Designing a nanobody against a Nocardia phosphopantetheine-binding protein

The target is a phosphopantetheine-binding protein, or possibly one domain of it, from an unclassified Nocardia. The site is a mostly helical surface with adjoining loops.

Target sequence: MTATTTKVASYITSSFARDLVGTELPGDADLHAMGIVNSLGLVRLVSWVGQEFDIPVAELDFTPDQFHTVDRIVEFIRIHTDRRP

Starting nanobody: QVQLVESGGGLVQAGGSLRLSCAASGFLDGILVMRWYRQAPGKEREWVAAIVIANGNTYYADSVKGRFTISRDNAKNTVYLQMNSLKPEDTAVYYCNVNRILEDWRSAHYWGQGTQVTVSA

Here is the predicted structure of the unmutated complex.
Amino acid sequence: MTATTTKVASYITSSFARDLVGTELPGDADLHAMGIVNSLGLVRLVSWVGQEFDIPVAELDFTPDQFHTVDRIVEFIRIHTDRRP
Amino acid sequence: QVQLVESGGGLVQAGGSLRLSCAASGFLDGILVMRWYRQAPGKEREWVAAIVIANGNTYYADSVKGRFTISRDNAKNTVYLQMNSLKPEDTAVYYCNVNRILEDWRSAHYWGQGTQVTVSA
Repeated sequence: MTATTTKVASYITSSFARDLVGTELPGDADLHAMGIVNSLGLVRLVSWVGQEFDIPVAELDFTPDQFHTVDRIVEFIRIHTDRRP
Repeated sequence: QVQLVESGGGLVQAGGSLRLSCAASGFLDGILVMRWYRQAPGKEREWVAAIVIANGNTYYADSVKGRFTISRDNAKNTVYLQMNSLKPEDTAVYYCNVNRILEDWRSAHYWGQGTQVTVSA
């Protein structure tokens, strides 16, 4: 729906589920339970989110629960990029 | 199952430099970030610097920005802390920390035993 949602979903499908490229990944699909993202993939996904959205993930109390779905990742991004010039 | 060994601490005069090392061994898959912390006597342990392993991005506490540099050697699973322009206030035990993501998506932290840094006036 949002540009952020599209960017996150596209990264996940192109990086971890290439057979789903061009298919809409539901925002509530559990990435771990569906086998789309394993623990090594989560490391890469968290690192990409930090770099792409300029979030200092190394300074945060990271919990993997925040990354179980696209919707949760987008919420994580929104919380940590609530920016004002 | 991650073992961390810090080294490189010692006694140095103010204005001097030291390089700390943190060697990681054991089950190293899933390491997200490696960090340096320090703890002076009677004080809370404080974060100093961090490096995100997958992309190499680095972050620093304000008190050390411009003086300390965190880096890594990919071949040796070792992270370094180059400490320049040292001040007596930098005196502390320095600890290495690893944040690893486990197979069931839990977060685990591992700590080294620490290395003493003493900066004399």

All structures and binding outcomes here are computed, and none are measured. Numbering runs sequentially along each chain, not by an antibody scheme. Edits are always to the binder, and each variant is compared with the template, the best design so far.

1. G30R/Y59V/S107H. Binder G30 (CDR1) grazes target L40 and V43, Y59 (CDR2) rests on target P56, A58 and E59, and S107 (CDR3) meets target P64. Does predicted binding go down? Result: Yes, it does. No reliable pose emerges. Added bulk or the lost aromatic ring could be responsible, but the edits cannot be separated.

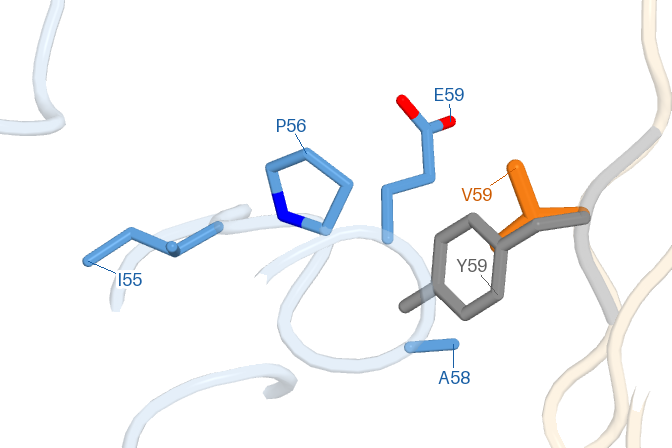
Y59V beside target I55, P56, A58 and E59, with the old side chain gray, the new one orange and target residues blue. These views use one predicted model apiece and draw its polar contacts as dashes; the text follows the consensus of the predictions, so the two can differ.

2. V33N/W105N. Binder V33 (CDR1) touches target A58, while W105 (CDR3) nestles among target H32, V37, S39, L42, P64, F67 and H68. Is this variant predicted to bind worse than the template? Result: Yes, worse. Its placement is uncertain. Both edits put a small polar amide where nonpolar packing was, which probably costs buried surface.

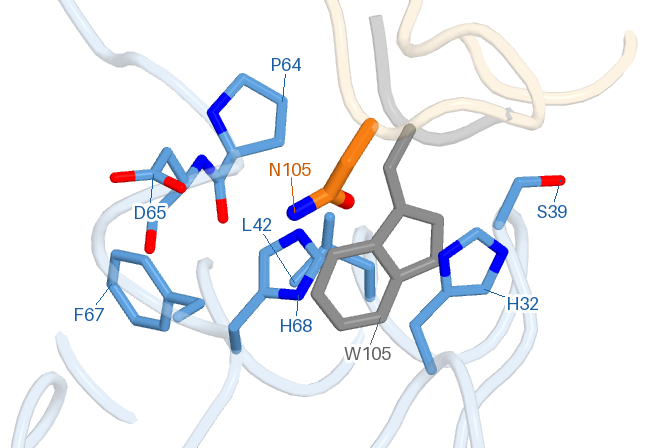
W105N overlaid on the template's pose, with target H32, L42, P64, F67 and H68.

3. V33F. Binder V33 contacts only target A58. How does this edit affect the modelled bound state? Result: It is greatly stabilised, and V33F enters the template. F33 covers target V57 as well as A58, although binder I101 loses target F62. The ring seems to fill hydrophobic space beyond valine's reach.

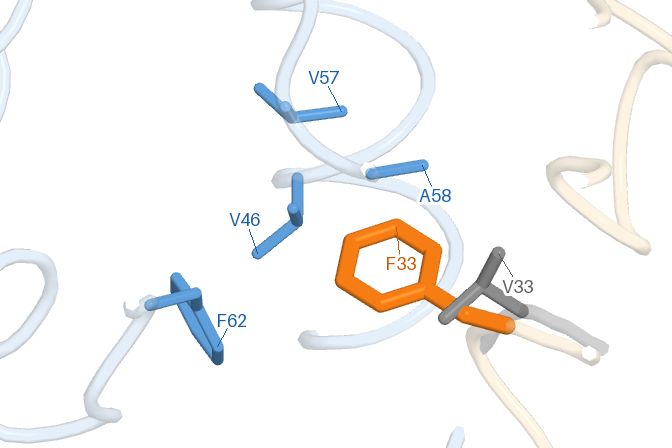
V33F with target V46, V57, A58 and F62.

4. I101F. Binder I101 (CDR3) lies against target S39, L42 and V43. What happens to predicted binding? Result: It falls sharply. The model finds no convincing pose, suggesting that this helix face has room for isoleucine but not a rigid ring.

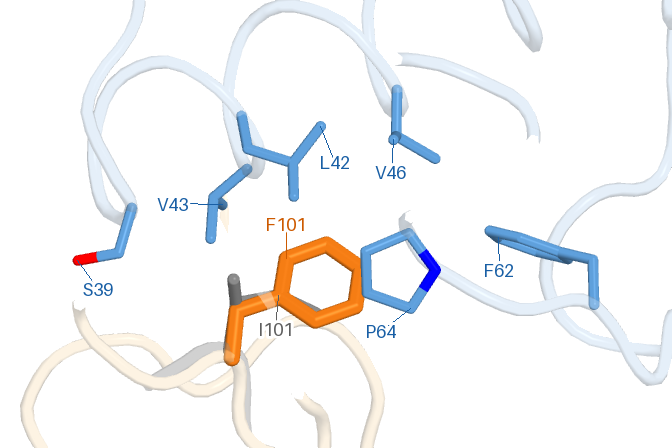
I101F with target S39, L42 and V43.

5. W105H. Besides its broad packing, binder W105 hydrogen-bonds to the backbone of target V37. What is the effect on computed affinity? Result: It decreases greatly. The complex cannot be placed with confidence. Histidine can also donate a hydrogen bond, but is probably too small and polar for this pocket.

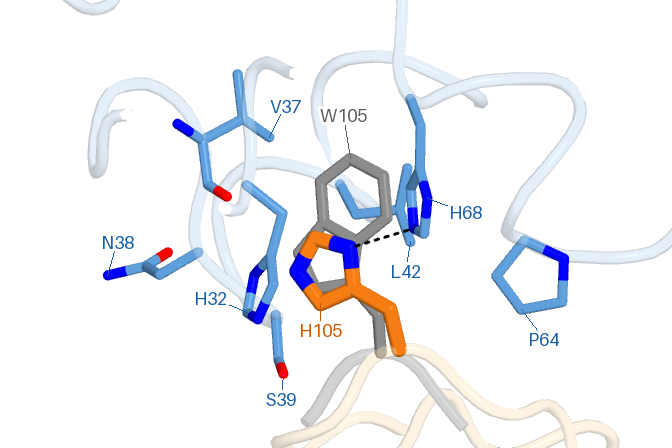
W105H with target H32, V37, L42, P64 and H68.

6. G30A. Binder G30 only brushes target L40 and V43. Is binding expected to drop? Result: No, it rises, and G30A is carried forward. A30 sits against target S39, and the backbone of binder E103 gains a hydrogen bond to target H32. A methyl group may add packing and steady the loop without arginine's bulk.

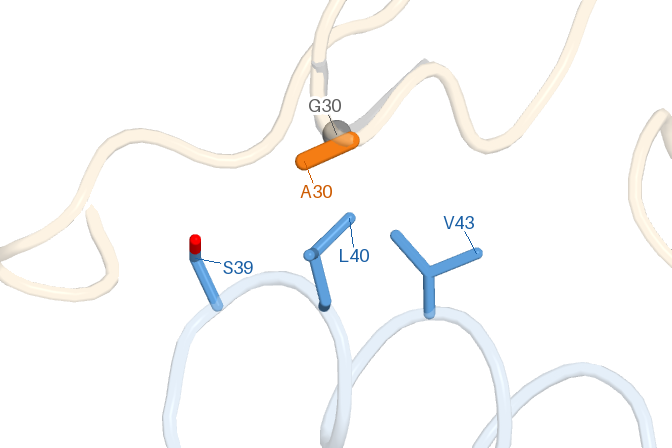
G30A with target S39, L40 and V43.

7. N55S/Y59W. In CDR2, binder N55 hydrogen-bonds to the backbone of target S47, and Y59 spans target P56, A58 and E59. Is predicted binding worse than the template's? Result: Yes, far worse. S55 merely skims target Q51, and W59 shifts onto target I55 and P56. The missing hydrogen bond, the displaced ring or both may be the cause.

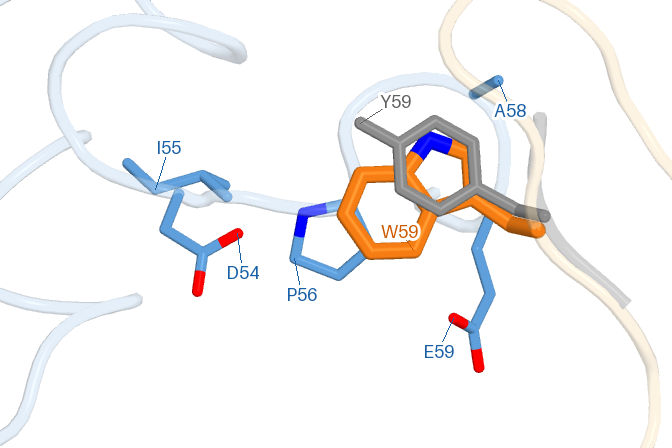
Y59W with target I55, P56, A58 and E59.

8. F33L. Binder F33 covers target V57 and A58. What is the impact on the computed bound state? Result: It is strongly destabilised. L33 reaches only target A58, as valine did, so hydrophobicity without the ring's reach appears insufficient.

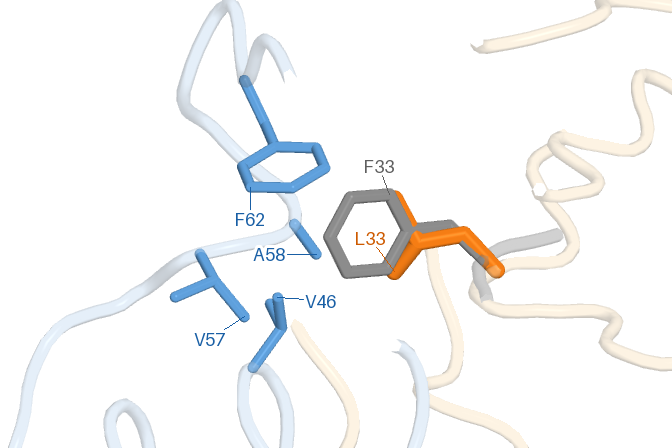
F33L with target V46, V57, A58 and F62.

9. V52M/W105L. Binder V52 (CDR2) touches target S47, and W105 fills its pocket, bonded to target V37. What is binding expected to do? Result: It goes down steeply. M52 adds target V57, but L105 meets only target H32, N38, S39 and L42, with no hydrogen bond. Binder Y59 also loses target E59, and binder E103 its bond to target H32. The underfilled pocket is a plausible cause, though neither edit is isolated.

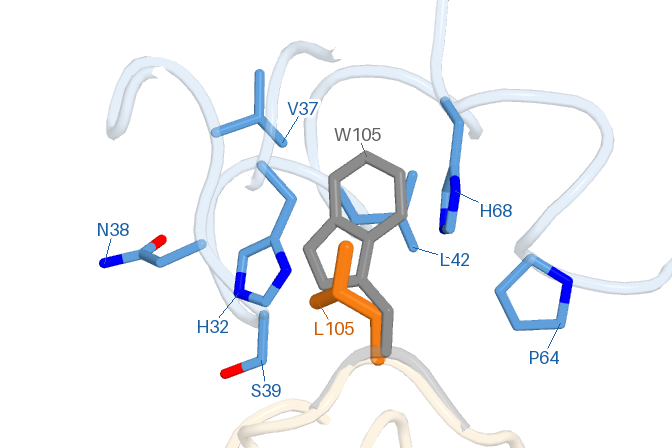
W105L with target H32, N38, S39, L42 and P64.

10. N57G/E103L/S107T. Binder N57 (CDR2) grazes target Q51, E103 (CDR3) hydrogen-bonds to target H32 and S39, and S107 touches target P64. How does modelled affinity respond? Result: It decreases greatly. G57 has no lasting contact, L103 keeps only its backbone bond to target H32, and T107 stays on target P64. Binder Y59 loses target E59. Glycine may loosen CDR2, but no single edit can be blamed.

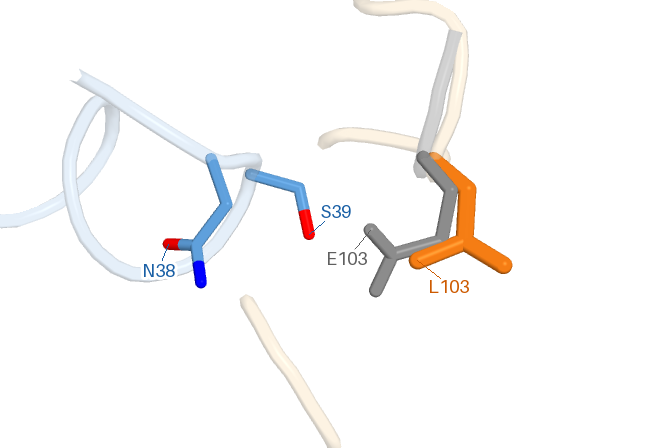
E103L with target N38 and S39.

11. F33W. Binder F33 rests on target V57 and A58. Does computed binding go down? Result: Yes, it declines. W33 adds target F62, but binder V52 loses target S47. The larger ring may push neighbouring CDR2 out of position.

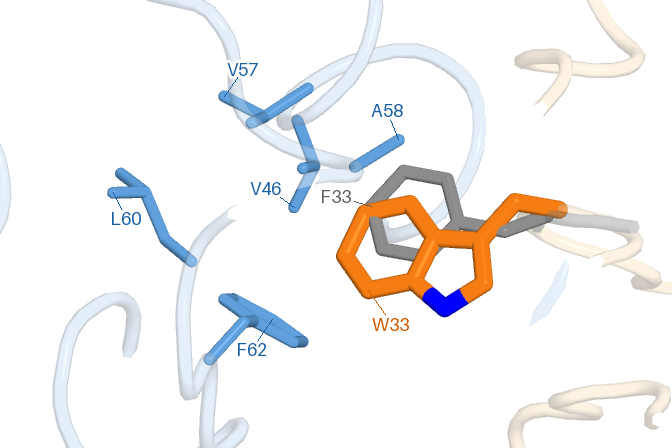
F33W with target V46, V57, A58 and F62.

12. M34T/N57R. Binder M34 (CDR1) has no lasting target contact, and N57 only skims target Q51. Is the variant a worse binder in the prediction? Result: No, it is better, and both edits are kept. T34 remains out of contact, while R57 lies along target Q51 and forms a salt bridge with target D54. That charge pairing may help, though an indirect contribution from T34 is possible.

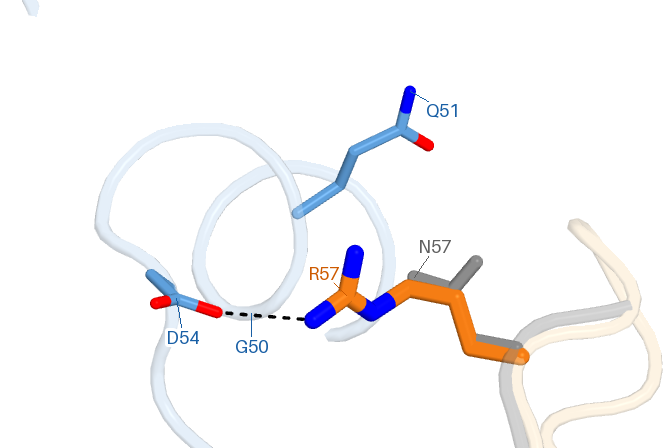
N57R with target G50, Q51 and D54.

13. V52T/R57E. Binder V52 touches target S47, and R57 engages target Q51 and D54. How does the predicted bound state change? Result: It is destabilised. T52 holds its contact and E57 hydrogen-bonds to target Q51, but the salt bridge disappears and binder Y59 loses target E59. Repulsion from target D54 is plausible, although V52T may contribute.

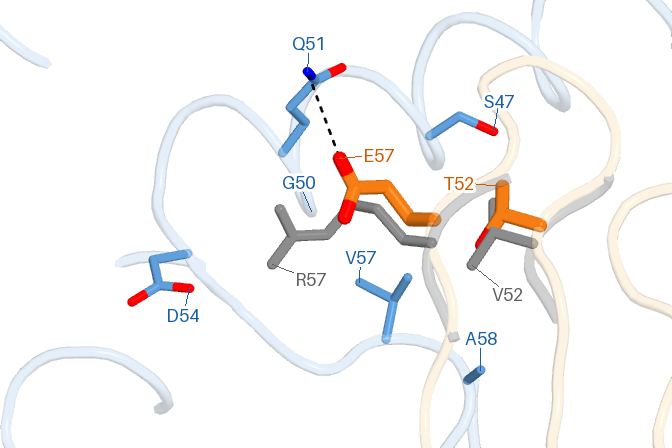
R57E and V52T with target S47, Q51 and D54.

14. D29A. Binder D29 (CDR1) makes no persistent target contact. What happens to modelled binding? Result: It stays about level, and the template is unchanged. A29 is also out of contact, so this side chain seems to matter little.

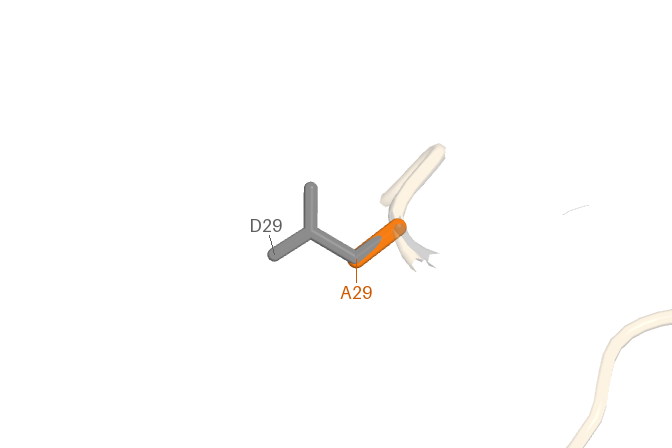
D29A, with no target residue near enough to draw.

15. R35Y/R100K/S107M. Binder R35 (CDR1) hydrogen-bonds to the backbone of target A58, R100 (CDR3) has no stable contact, and S107 touches target P64. What is the effect on predicted affinity? Result: It increases, and all three edits join the template. Y35 preserves the hydrogen bond, K100 stays clear, and M107 reaches target F62 and P64. Binder F33 gains target F62 as binder L32 loses it. Better nonpolar coverage may explain the gain, but the credit cannot be divided.

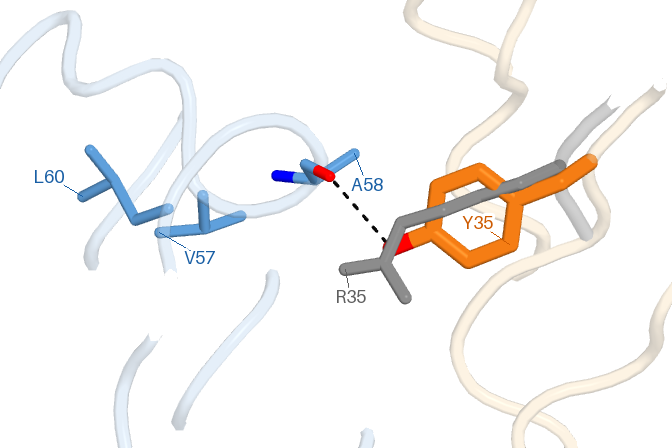
R35Y with target V57, A58 and L60.

16. W105Y. Binder W105 packs against target H32, V37, L42, P64, F67 and H68, and bonds to the V37 backbone. Does predicted binding weaken? Result: Yes, it does. Y105 keeps the hydrogen bond and most contacts, gaining target N38 but losing F67. A single ring apparently fills the pocket less well than the indole.

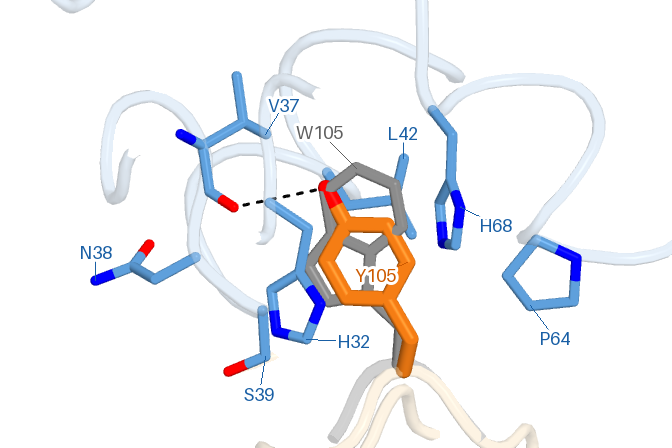
W105Y with target H32, V37, N38, L42, P64 and H68.

17. E103P. Binder E103 hydrogen-bonds to target S39 and, through its backbone, to target H32. Is this variant computed to bind worse? Result: No, it is about equivalent, and the template stands. P103 keeps only the backbone bond, so the bond to target S39 may be dispensable, or proline's rigidity may compensate.

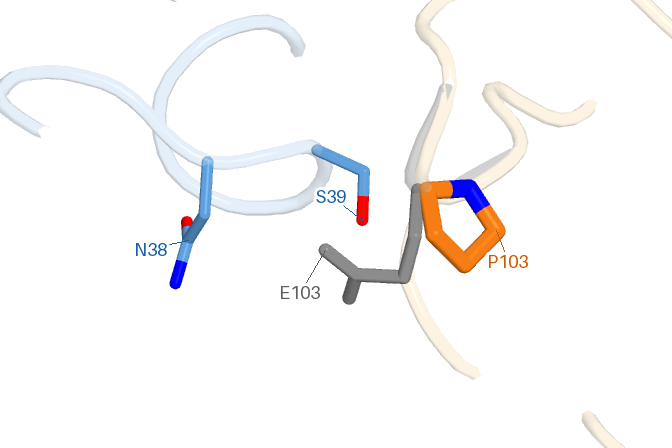
E103P with target N38 and S39.

18. V52T/R57N/I101N. Binder V52 touches target S47, R57 engages target Q51, D54 and the G50 backbone, and I101 lies on target S39, L42 and V43. What becomes of the modelled bound state? Result: It is severely destabilised. No dependable pose is found. Losing the positive charge and placing an amide against nonpolar residues could both contribute.

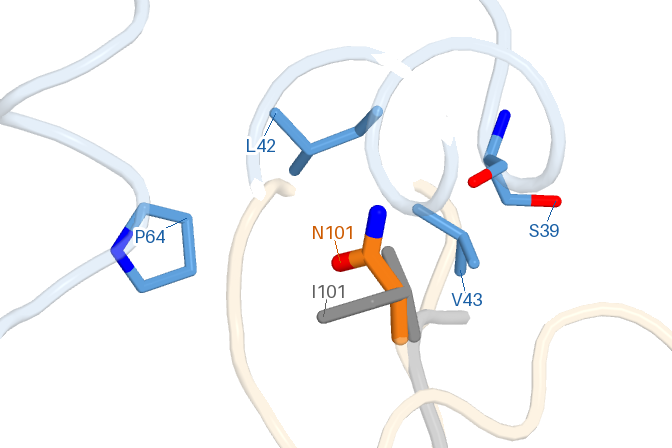
I101N overlaid on the template's pose, with target S39, L42, V43 and P64.

The best design is variant 15, carrying G30A/V33F/M34T/R35Y/N57R/R100K/S107M. It has a confidently modelled interface and is predicted to bind far better than the start.

Final sequence: QVQLVESGGGLVQAGGSLRLSCAASGFLDAILFTYWYRQAPGKEREWVAAIVIANGRTYYADSVKGRFTISRDNAKNTVYLQMNSLKPEDTAVYYCNVNKILEDWRMAHYWGQGTQVTVSA

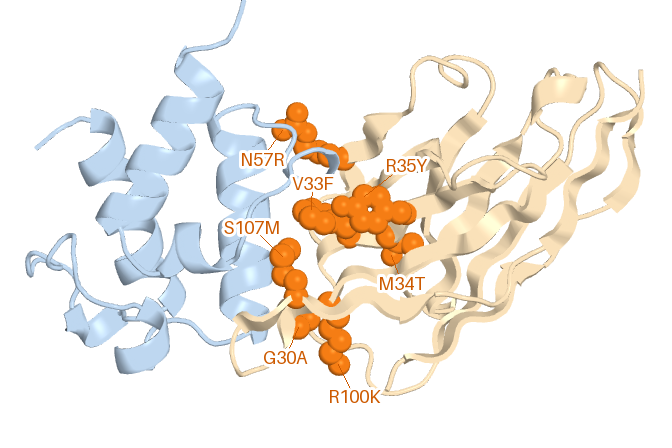
The final complex, with the target pale blue, the binder pale orange and side chains that differ from the start as orange spheres.

What does this target want from a binder? The predictions favor closely fitted hydrophobic side chains: W105 in the pocket around target L42, P64 and F67, F33 over target V57, A58 and F62, and I101 against target L42 and V43. A small A30 suits target S39. Binder L32, Y59 and M107 extend the packing, though their separate contributions are untested.

Around that core, the favored design has a positive R57 near target D54, and hydrogen bonds from binder N55 and Y35 to the backbone of target S47 and A58, respectively. Binder positions 29 and 103 tolerate alanine and proline, respectively. The predictions argue against shrinking W105, making F33 smaller or larger, putting phenylalanine at 101 and, less certainly, placing polar residues in the core or a negative charge at binder position 57.